User: The target is a HicB-like antitoxin domain-containing protein from Dehalococcoides mccartyi, and the binder is a nanobody.
Target sequence: METISKNLDYYMGLPYTVVIEPDEDNDGGTYYVARALELTGCIGDGDTPEEALESLAIHKRMWIESQLADGASIPEPQQKFNDYTKLIA
Starting nanobody: QVQLVESGGGLVRPGGSLRLSCAASGSSISFYAVGWYRQAPGKQRELVARIGLMDQTKYADSVKGRFTISRDNAKNAVYLQMNSLKPEDTAVYYCNAKDLIEGFNSYWGQGTQVTVSS

A model of the two together, with the target as the first chain:
């Protein structure tokens, strides 16, 4: 099934940059947000890091499906080993 | 930013039902993880139910099977259906919206009283 077109499965398999950030609740608990940095506004949330990542995967799928349906371009993760070096330079 | 107003509280007999509403204004409720919290006199505020950005839900063990949280983006509101109410459900119920996209701010409503008594 190697297609020339980049479909949902192609993008879902790309190594997007994910960060997880805790947020302290006023009731003494912790809530988590997971973000795919290259996909603006694509975030997930949950009561554990694992739940936030699951939420992110759902959001990412919907986000990509919407962009593909609209014929819009979808950002791809930077493929370099560490782009931090370019920012310093 | 977002303003939240709870309604639907009241006095009900054990075994009864109430539906709480959290009406949002100033912003779309779809941008927030929304939770219902309750606080009884002399007790700490506790999470009752939460609905996340992807409509995933979580419930306190004490309310599982009796309470249902839902979101209606068209009405810009979140609801808590409370069935099989017990005296221990008596509390002020608060709606909370967490802005997870823009700086992680938390917004609270003023609360609505629920009293379950004979």
């Amino acid at each position: 099934m190697e297609t020339i077109s980049k479909n949902l499965d192609y993008y879902m398999g790309l190594p997007y940059t994910v960060v997880i950030e805790p947020d302290e609740d006023n009731d003494g608990g912790t809530y988590y947000v997971a973000r795919a940095l290259e996909l603006t506004g694509c975030i997930g949330d949950g009561d554990t890091p694992e739940e936030a990542l699951e939420s992110l995967a759902i959001h990412k799928r919907m986000w990509i499906e919407s962009q593909l349906a609209d014929g819009a371009s979808i950002p791809e993760p930077q493929q370099k080993f560490n782009d931090y070096t370019k920012l310093i330079a | 930013q977002v303003q939240l107003v709870e309604s639907g509280g009241g006095l009900v007999r054990p075994g009864g039902s109430l539906r709480l509403s959290c009406a949002a204004s100033g912003s779309s409720i779809s941008f927030y993880a929304v939770g219902w919290y309750r606080q009884a006199p002399g007790k700490q505020r506790e999470l009752v139910a939460r609905i996340g950005l992807m409509d995933q839900t979580k419930y306190a063990d004490s309310v599982k099977g009796r309470f249902t949280i839902s979101r209606d983006n068209a009405k810009n509101a979140v609801y808590l259906q409370m069935n099989s109410l017990k005296p221990e459900d008596t509390a002020v119920y608060y709606c909370n919206a967490k802005d997870l996209i823009e700086g992680f701010n938390s917004y609270w409503g003023q609360g609505t009283q629920v009293t379950v008594s004979s």
What is the site like?

Reply: It is largely acidic. The target's strands present Glu21, Asp23, Asp25 and Asp45 alongside Tyr31, Val33, Arg35 and Ile43. Loops add Asn26, Gly41 and Asp47, and a helical stretch supplies Glu51, Glu54, Ser55, Ile58 and His59. Numbering is sequential along each chain, not by an antibody scheme. All structures and binding effects here come from computation rather than measurement.

User: The first step is R50Y+G52D, in CDR2. What happens?

Reply: Predicted affinity is much lower, so the starting design remains the current lead. Binder Arg50 forms salt bridges with target Asp25 and Asp47 and rests against Tyr31, while binder Gly52 grazes target Tyr31 and Asp45. The variant has no reliable pose. Removing a positive charge and adding a negative one plausibly both hurt here.

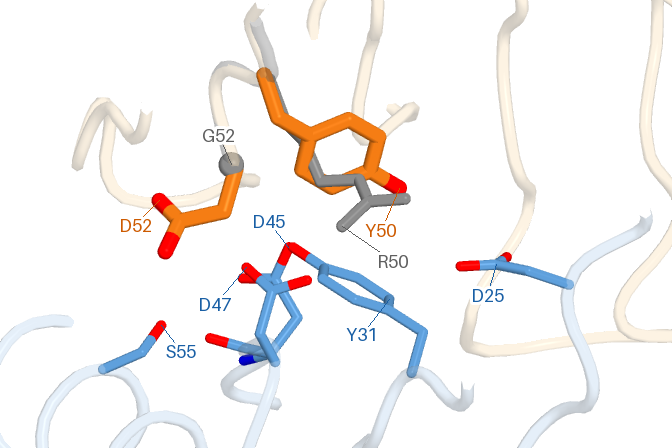
R50Y+G52D overlaid on the earlier pose near target Asp25, Tyr31, Asp45 and Asp47, with old side chains gray, new ones orange and target residues blue. These views use one predicted model apiece and draw its polar contacts as dashes; the description keeps to bonds found in a majority of the models.

User: What about K98R+I101W+F104W, in CDR3?

Reply: It underperforms in silico and is dropped. In the current lead, Lys98 pairs with target Asp23 and Asp25, Ile101 meets target Ile43, and Phe104 covers target Glu21 and Val33. All three grow, so crowding is possible, but the uncertain pose identifies no culprit.

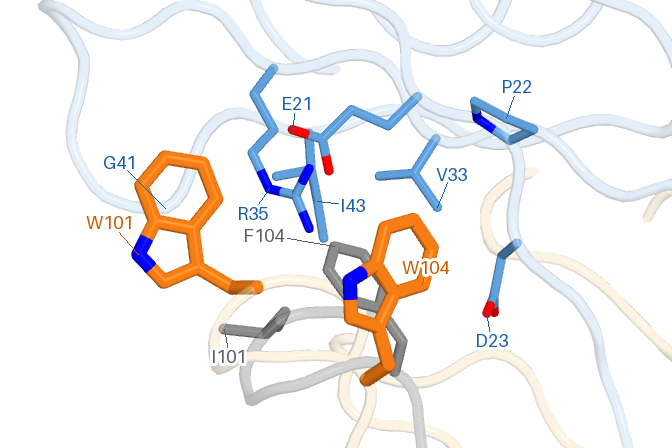
I101W and F104W with target Glu21, Val33, Arg35 and Ile43.

User: And G52N alone?

Reply: This edit is predicted to be beneficial and gives a new current lead. Where glycine hardly reaches the target, binder Asn52 lies against target Asp45 and hydrogen-bonds to its backbone. Binder Lys58 gains a salt bridge to target Glu51, while binder Gln56 loses its bonds to target Asp45 and Ser55. A small neutral amide seems to fill the gap well.

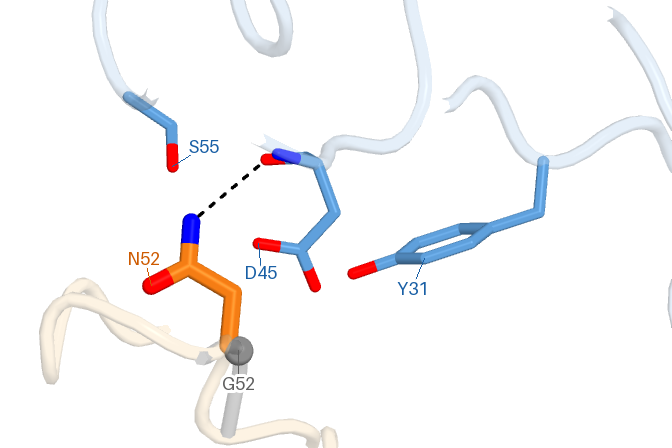
G52N with target Tyr31, Asp45 and Ser55.

User: How does F104L fare?

Reply: Predicted affinity is far lower, and Phe104 stays. Its ring spans target Glu21, Asp23 and Val33. Leucine may cover too little in this version of CDR3, though there is no dependable pose to confirm that.

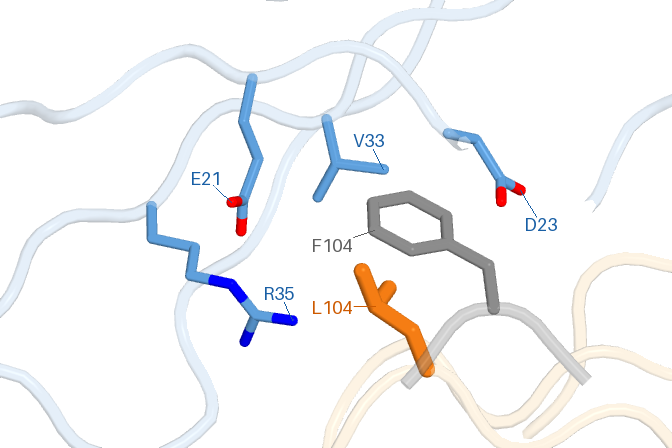
F104L with target Glu21, Asp23 and Val33.

User: Next is N52Q+G103D+F104Y.

Reply: The set is predicted to be strongly deleterious and is discarded. It lengthens the binder amide that bonds to target Asp45, puts an acid where Gly103 brushes target Arg35, and adds a hydroxyl to the ring over target Glu21, Asp23 and Val33. The pose is unresolved, and the effects cannot be separated.

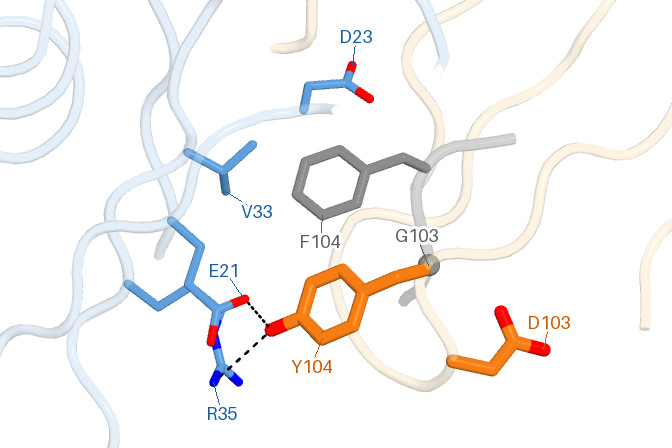
G103D and F104Y with target Glu21, Asp23, Val33 and Arg35.

User: What does N52D do?

Reply: It underperforms badly in silico, leaving Asn52 in place. Aspartate has nearly the same shape, but cannot donate a side-chain hydrogen bond to the backbone of target Asp45 and brings like charges together. That probably explains why no convincing pose emerges.

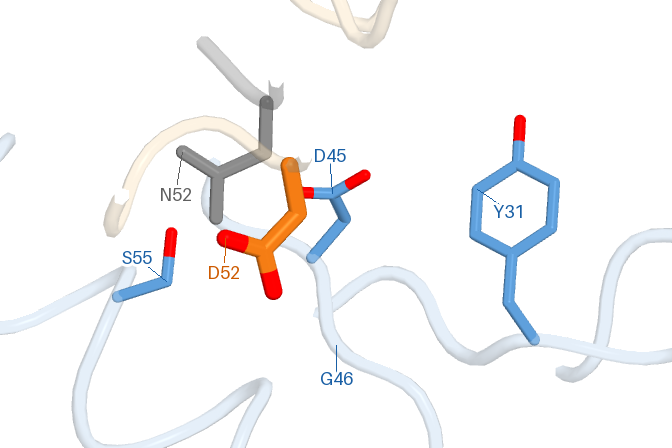
N52D with target Tyr31, Asp45 and Gly46.

User: And L100Y, in CDR3?

Reply: Predicted affinity is much lower, so the edit is dropped. Binder Leu100 nestles against target Tyr31, Val33 and Asp45, and its backbone bonds to target Arg35. Tyrosine yields no trustworthy pose; its ring may be hard to accommodate with the current neighbours.

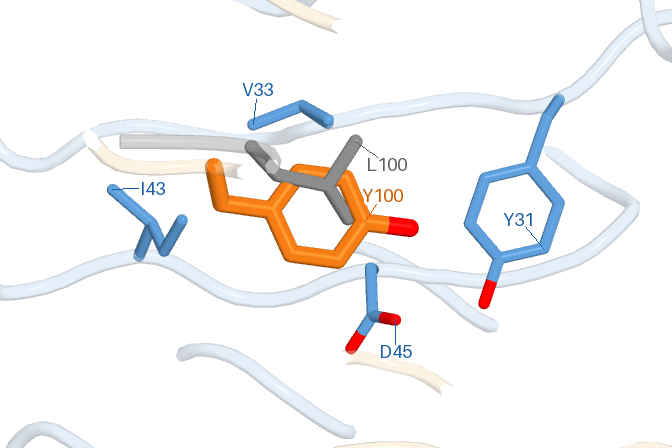
L100Y overlaid on the earlier pose near target Tyr31, Val33 and Asp45.

User: What about I101R, next door?

Reply: This is predicted to be strongly deleterious and is not kept. Binder Ile101 leans on target Ile43, with a backbone bond to target Arg35. The variant's placement is uncertain, but a positive charge may be unwelcome beside that arginine and a hydrophobic patch, even on an acidic target.

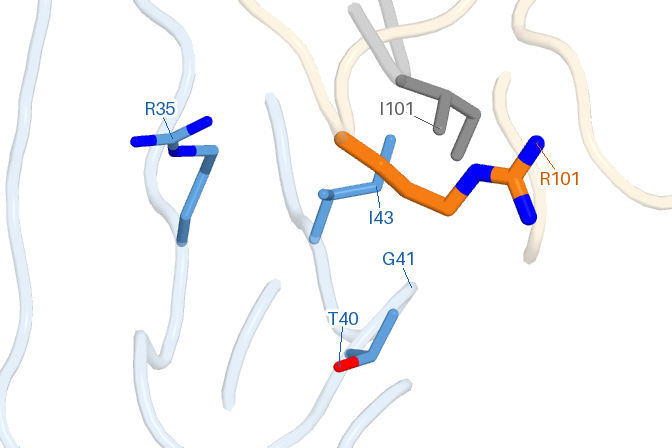
I101R with target Arg35, Gly41 and Ile43.

User: How does I101Y+F104L do?

Reply: The pair outperforms in silico and becomes the current lead. Binder Tyr101 retains target Ile43 and, in place of the Arg35 bond, reaches target Gly41 and hydrogen-bonds to its backbone. Binder Leu104 keeps target Glu21 and Asp23 but leaves Val33. Binder Lys98 trades its salt bridge with target Asp25 for one with Asp23, and binder Leu53 and Leu100 lose some packing. Since F104L alone is predicted to hurt, the tyrosine appears to compensate or to change what position 104 needs.

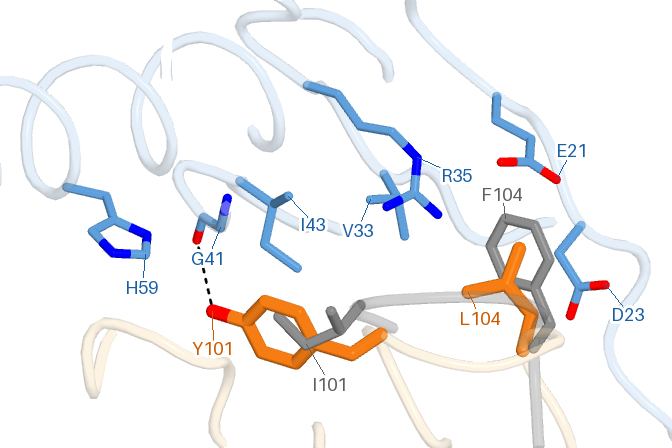
I101Y+F104L with target Glu21, Asp23, Gly41 and Ile43.

User: Next is L100A.

Reply: Predicted affinity is far lower, and Leu100 stays. Its only steady partner is now target Asp45, yet alanine leaves the pose undefined. The leucine's bulk may fill space or support CDR3 more than that contact suggests.

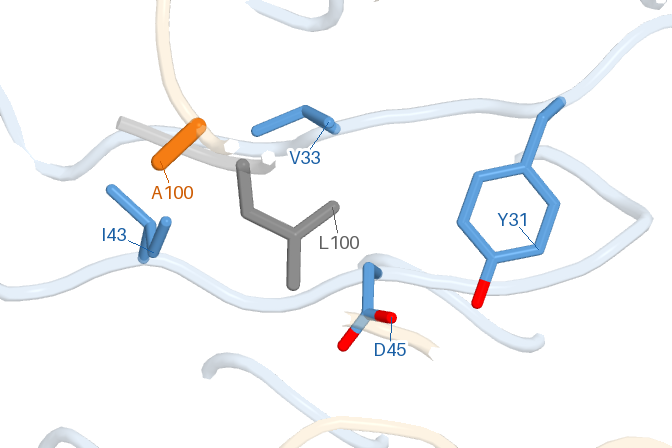
L100A overlaid on the earlier pose near target Tyr31, Val33, Ile43 and Asp45.

User: What happens with N52G+M54L+L100Y?

Reply: It underperforms in silico, and the current lead is unchanged. Binder Gly52 gives up the bond to target Asp45, while Leu54 meets target Ser55, Ile58 and His59 just as methionine does. Binder Tyr100 now finds a pose, bonding to target Asp23 and Arg35 and touching Tyr31, Val33 and Asp45. Binder Gln56 switches from target Glu54 to Asp45, and binder Lys58 loses target Glu51. Reversing the favorable G52N may contribute, but no edit is isolated.

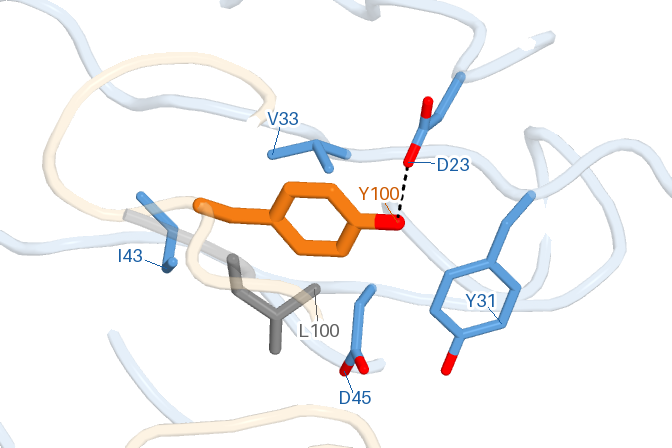
L100Y with target Asp23, Tyr31, Val33 and Asp45.

User: And A33V+K58F+S106D, across all three CDRs?

Reply: The combination is predicted to be strongly deleterious and is set aside. In the current lead, Ala33 sits against target Tyr31, Lys58 contacts target Asp47 and pairs with Glu51, and Ser106 skims target Asn26. No reliable pose results. Crowding, the lost positive charge or the added acid could each matter.

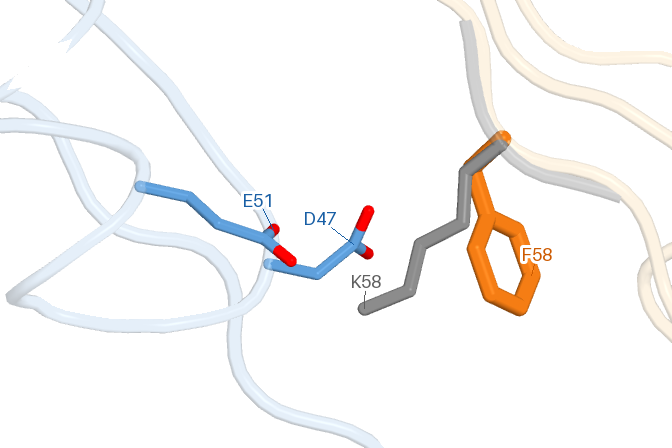
K58F overlaid on the earlier pose near target Asp47 and Glu51.

User: What about N105Y?

Reply: Predicted affinity is much lower, so Asn105 stays. Neither residue at this CDR3 position touches the target consistently, and the contacts do not explain the loss.

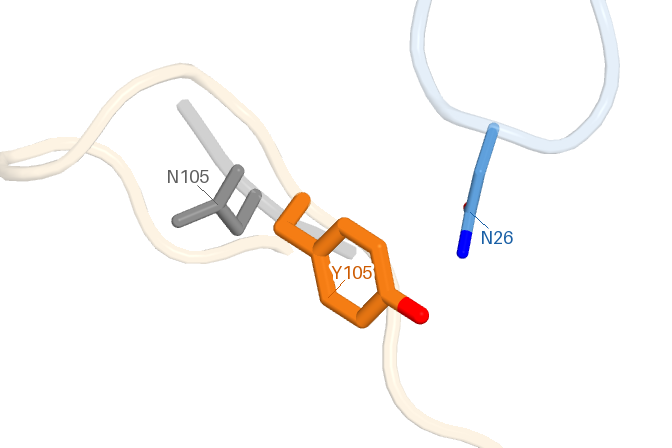
N105Y with target Asn26.

User: And D55G, in CDR2?

Reply: It is predicted to be neutral and is not carried forward. Binder position 55 has no steady target partner either way. Binder Lys58 stops resting on target Asp47, at little apparent cost.

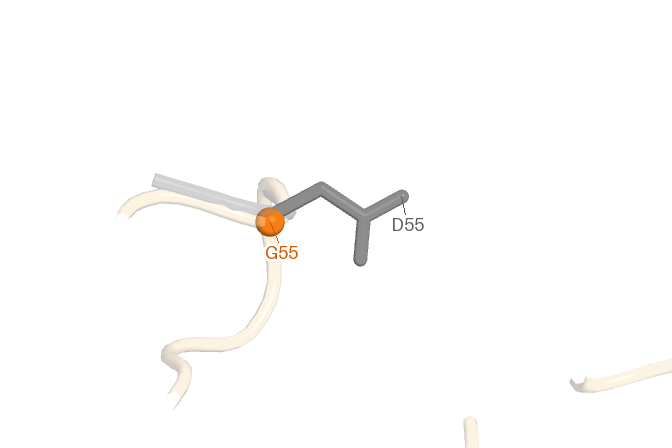
D55G, with no target residue close enough to draw.

User: How does Q56N+L104R fare?

Reply: It underperforms by a wide margin in silico and is dropped. Binder Gln56 hydrogen-bonds to target Glu54, and binder Leu104 lies on target Glu21 and Asp23. The shorter amide may fall short, or arginine may fit poorly despite the nearby acids; with the pose uncertain, both are guesses.

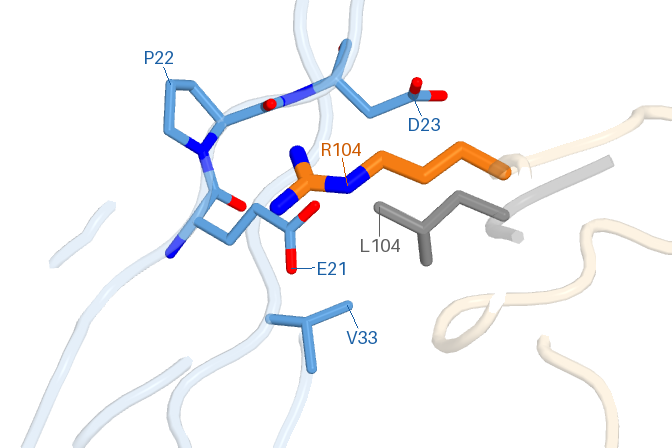
L104R overlaid on the earlier pose near target Glu21, Asp23 and Val33.

User: Next is F31K+E102G+S106N.

Reply: Predicted affinity is higher, and all three edits join the current lead. Binder Asn106 hydrogen-bonds to target Asn26, which serine only grazes. Binder positions 31, in CDR1, and 102, in CDR3, have no steady contacts before or after, but adding lysine and removing glutamate makes the nanobody more positive. Either the bond or the charge could help.

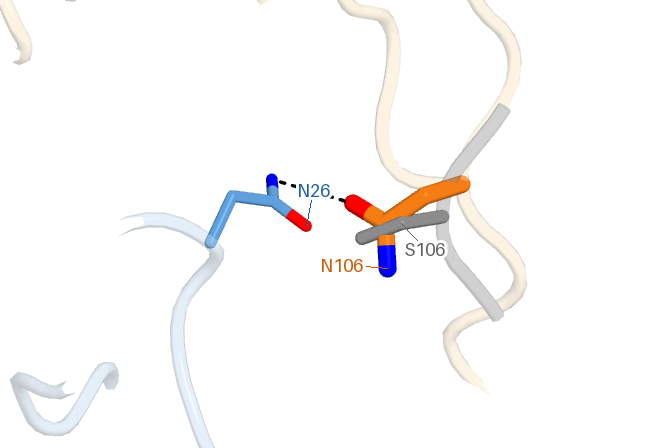
S106N with target Asn26.

User: What does K98Q do?

Reply: This edit is predicted to be strongly deleterious, so Lys98 stays. The lysine forms a salt bridge with target Asp23 and lies along target Tyr31. Glutamine keeps a hydrogen bond to Asp23 but loses the charge pairing and the ring contact, suggesting that polarity alone is insufficient.

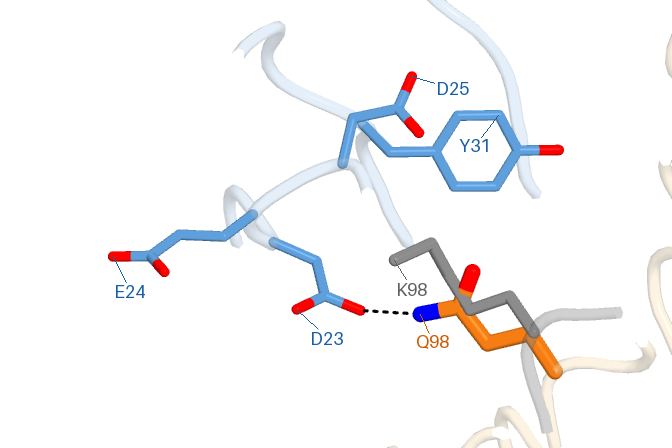
K98Q with target Asp23, Asp25 and Tyr31.

User: And L53I?

Reply: Predicted affinity is about the same, and Leu53 is retained. Both binder residues meet target Ile43 and make a backbone bond to target Asp45. Isoleucine adds packing against Asp45, and binder Leu100 gains target Ile43, but extra contacts bring no clear benefit.

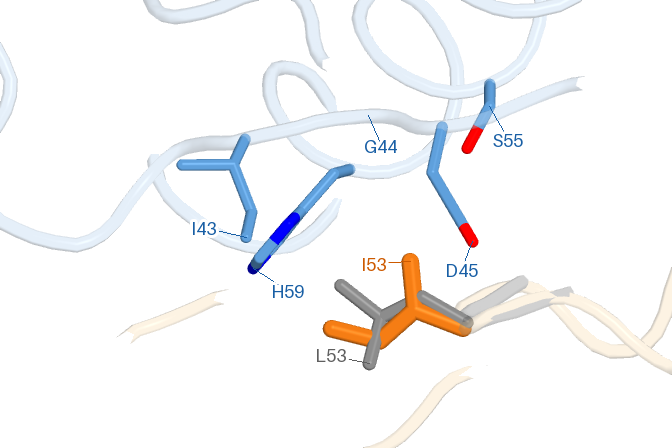
L53I with target Ile43, Asp45 and His59.

User: What about M54N+Q56F+N96L?

Reply: It underperforms heavily in silico and is discarded. Binder Asn54 hydrogen-bonds to target Ser55 and His59, but replaces a hydrophobic side chain beside Ile58. Binder Phe56 only rests against target Glu54, where glutamine bonds, and binder Leu96 loses asparagine's bond to target Asn26. Binder Tyr101 and Asn106 also lose their hydrogen bonds, and Lys58 shifts from target Glu51 to Asp47. The disruption is too widespread to assign to one edit.

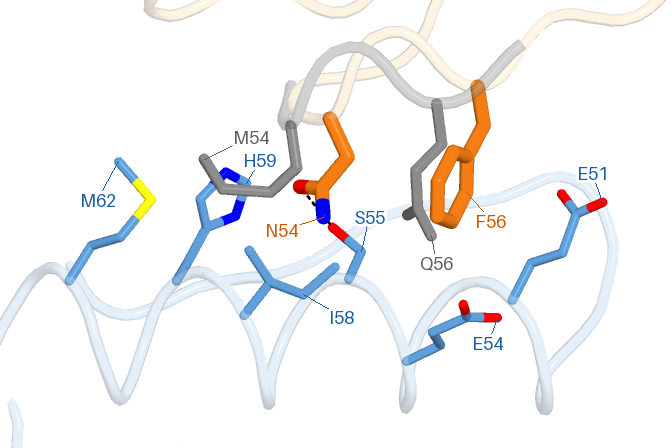
M54N and Q56F with target Glu54, Ser55, Ile58 and His59.

User: Which design is best overall?

Reply: The one carrying F31K+G52N+I101Y+E102G+F104L+S106N. Its predicted affinity is far higher than the starting nanobody's, and its interface is modelled with confidence.
Final nanobody: QVQLVESGGGLVRPGGSLRLSCAASGSSISKYAVGWYRQAPGKQRELVARINLMDQTKYADSVKGRFTISRDNAKNAVYLQMNSLKPEDTAVYYCNAKDLYGGLNNYWGQGTQVTVSS

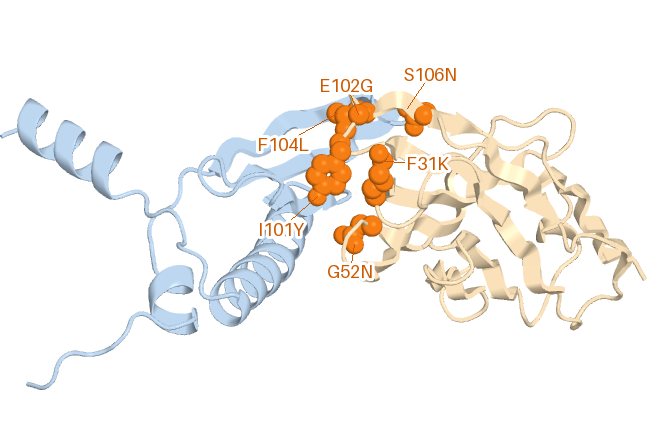
The final complex, with the target pale blue, the binder pale orange and side chains that differ from the start as orange spheres.

User: So what does this target want from a binder?

Reply: The predictions favor positive side chains facing its acids: binder Arg50 at target Asp25 and Asp47, Lys58 at target Glu51, and Lys98 at target Asp23. Only the last is tested by a single edit. They also favor neutral hydrogen-bonding groups: binder Asn52 at the target's Asp45 backbone, Gln56 at target Glu54, and Tyr101 at the target's Gly41 backbone. Binder Tyr37, Asn96 and Asn106 all bond to target Asn26, with Trp108 alongside.

Nonpolar side chains complete the modelled interface: binder Ala33 against target Tyr31, leucine or isoleucine at 53 against target Ile43, Met54 on the target helix, and Leu100 at target Asp45. Binder Leu104 is favored only in company with Tyr101.

The predictions argue against an acid at binder position 52, arginine at 101, glutamine at 98, and alanine or tyrosine at 100. They also disfavor tyrosine at 105, so even a position without steady target contacts is not necessarily free to change.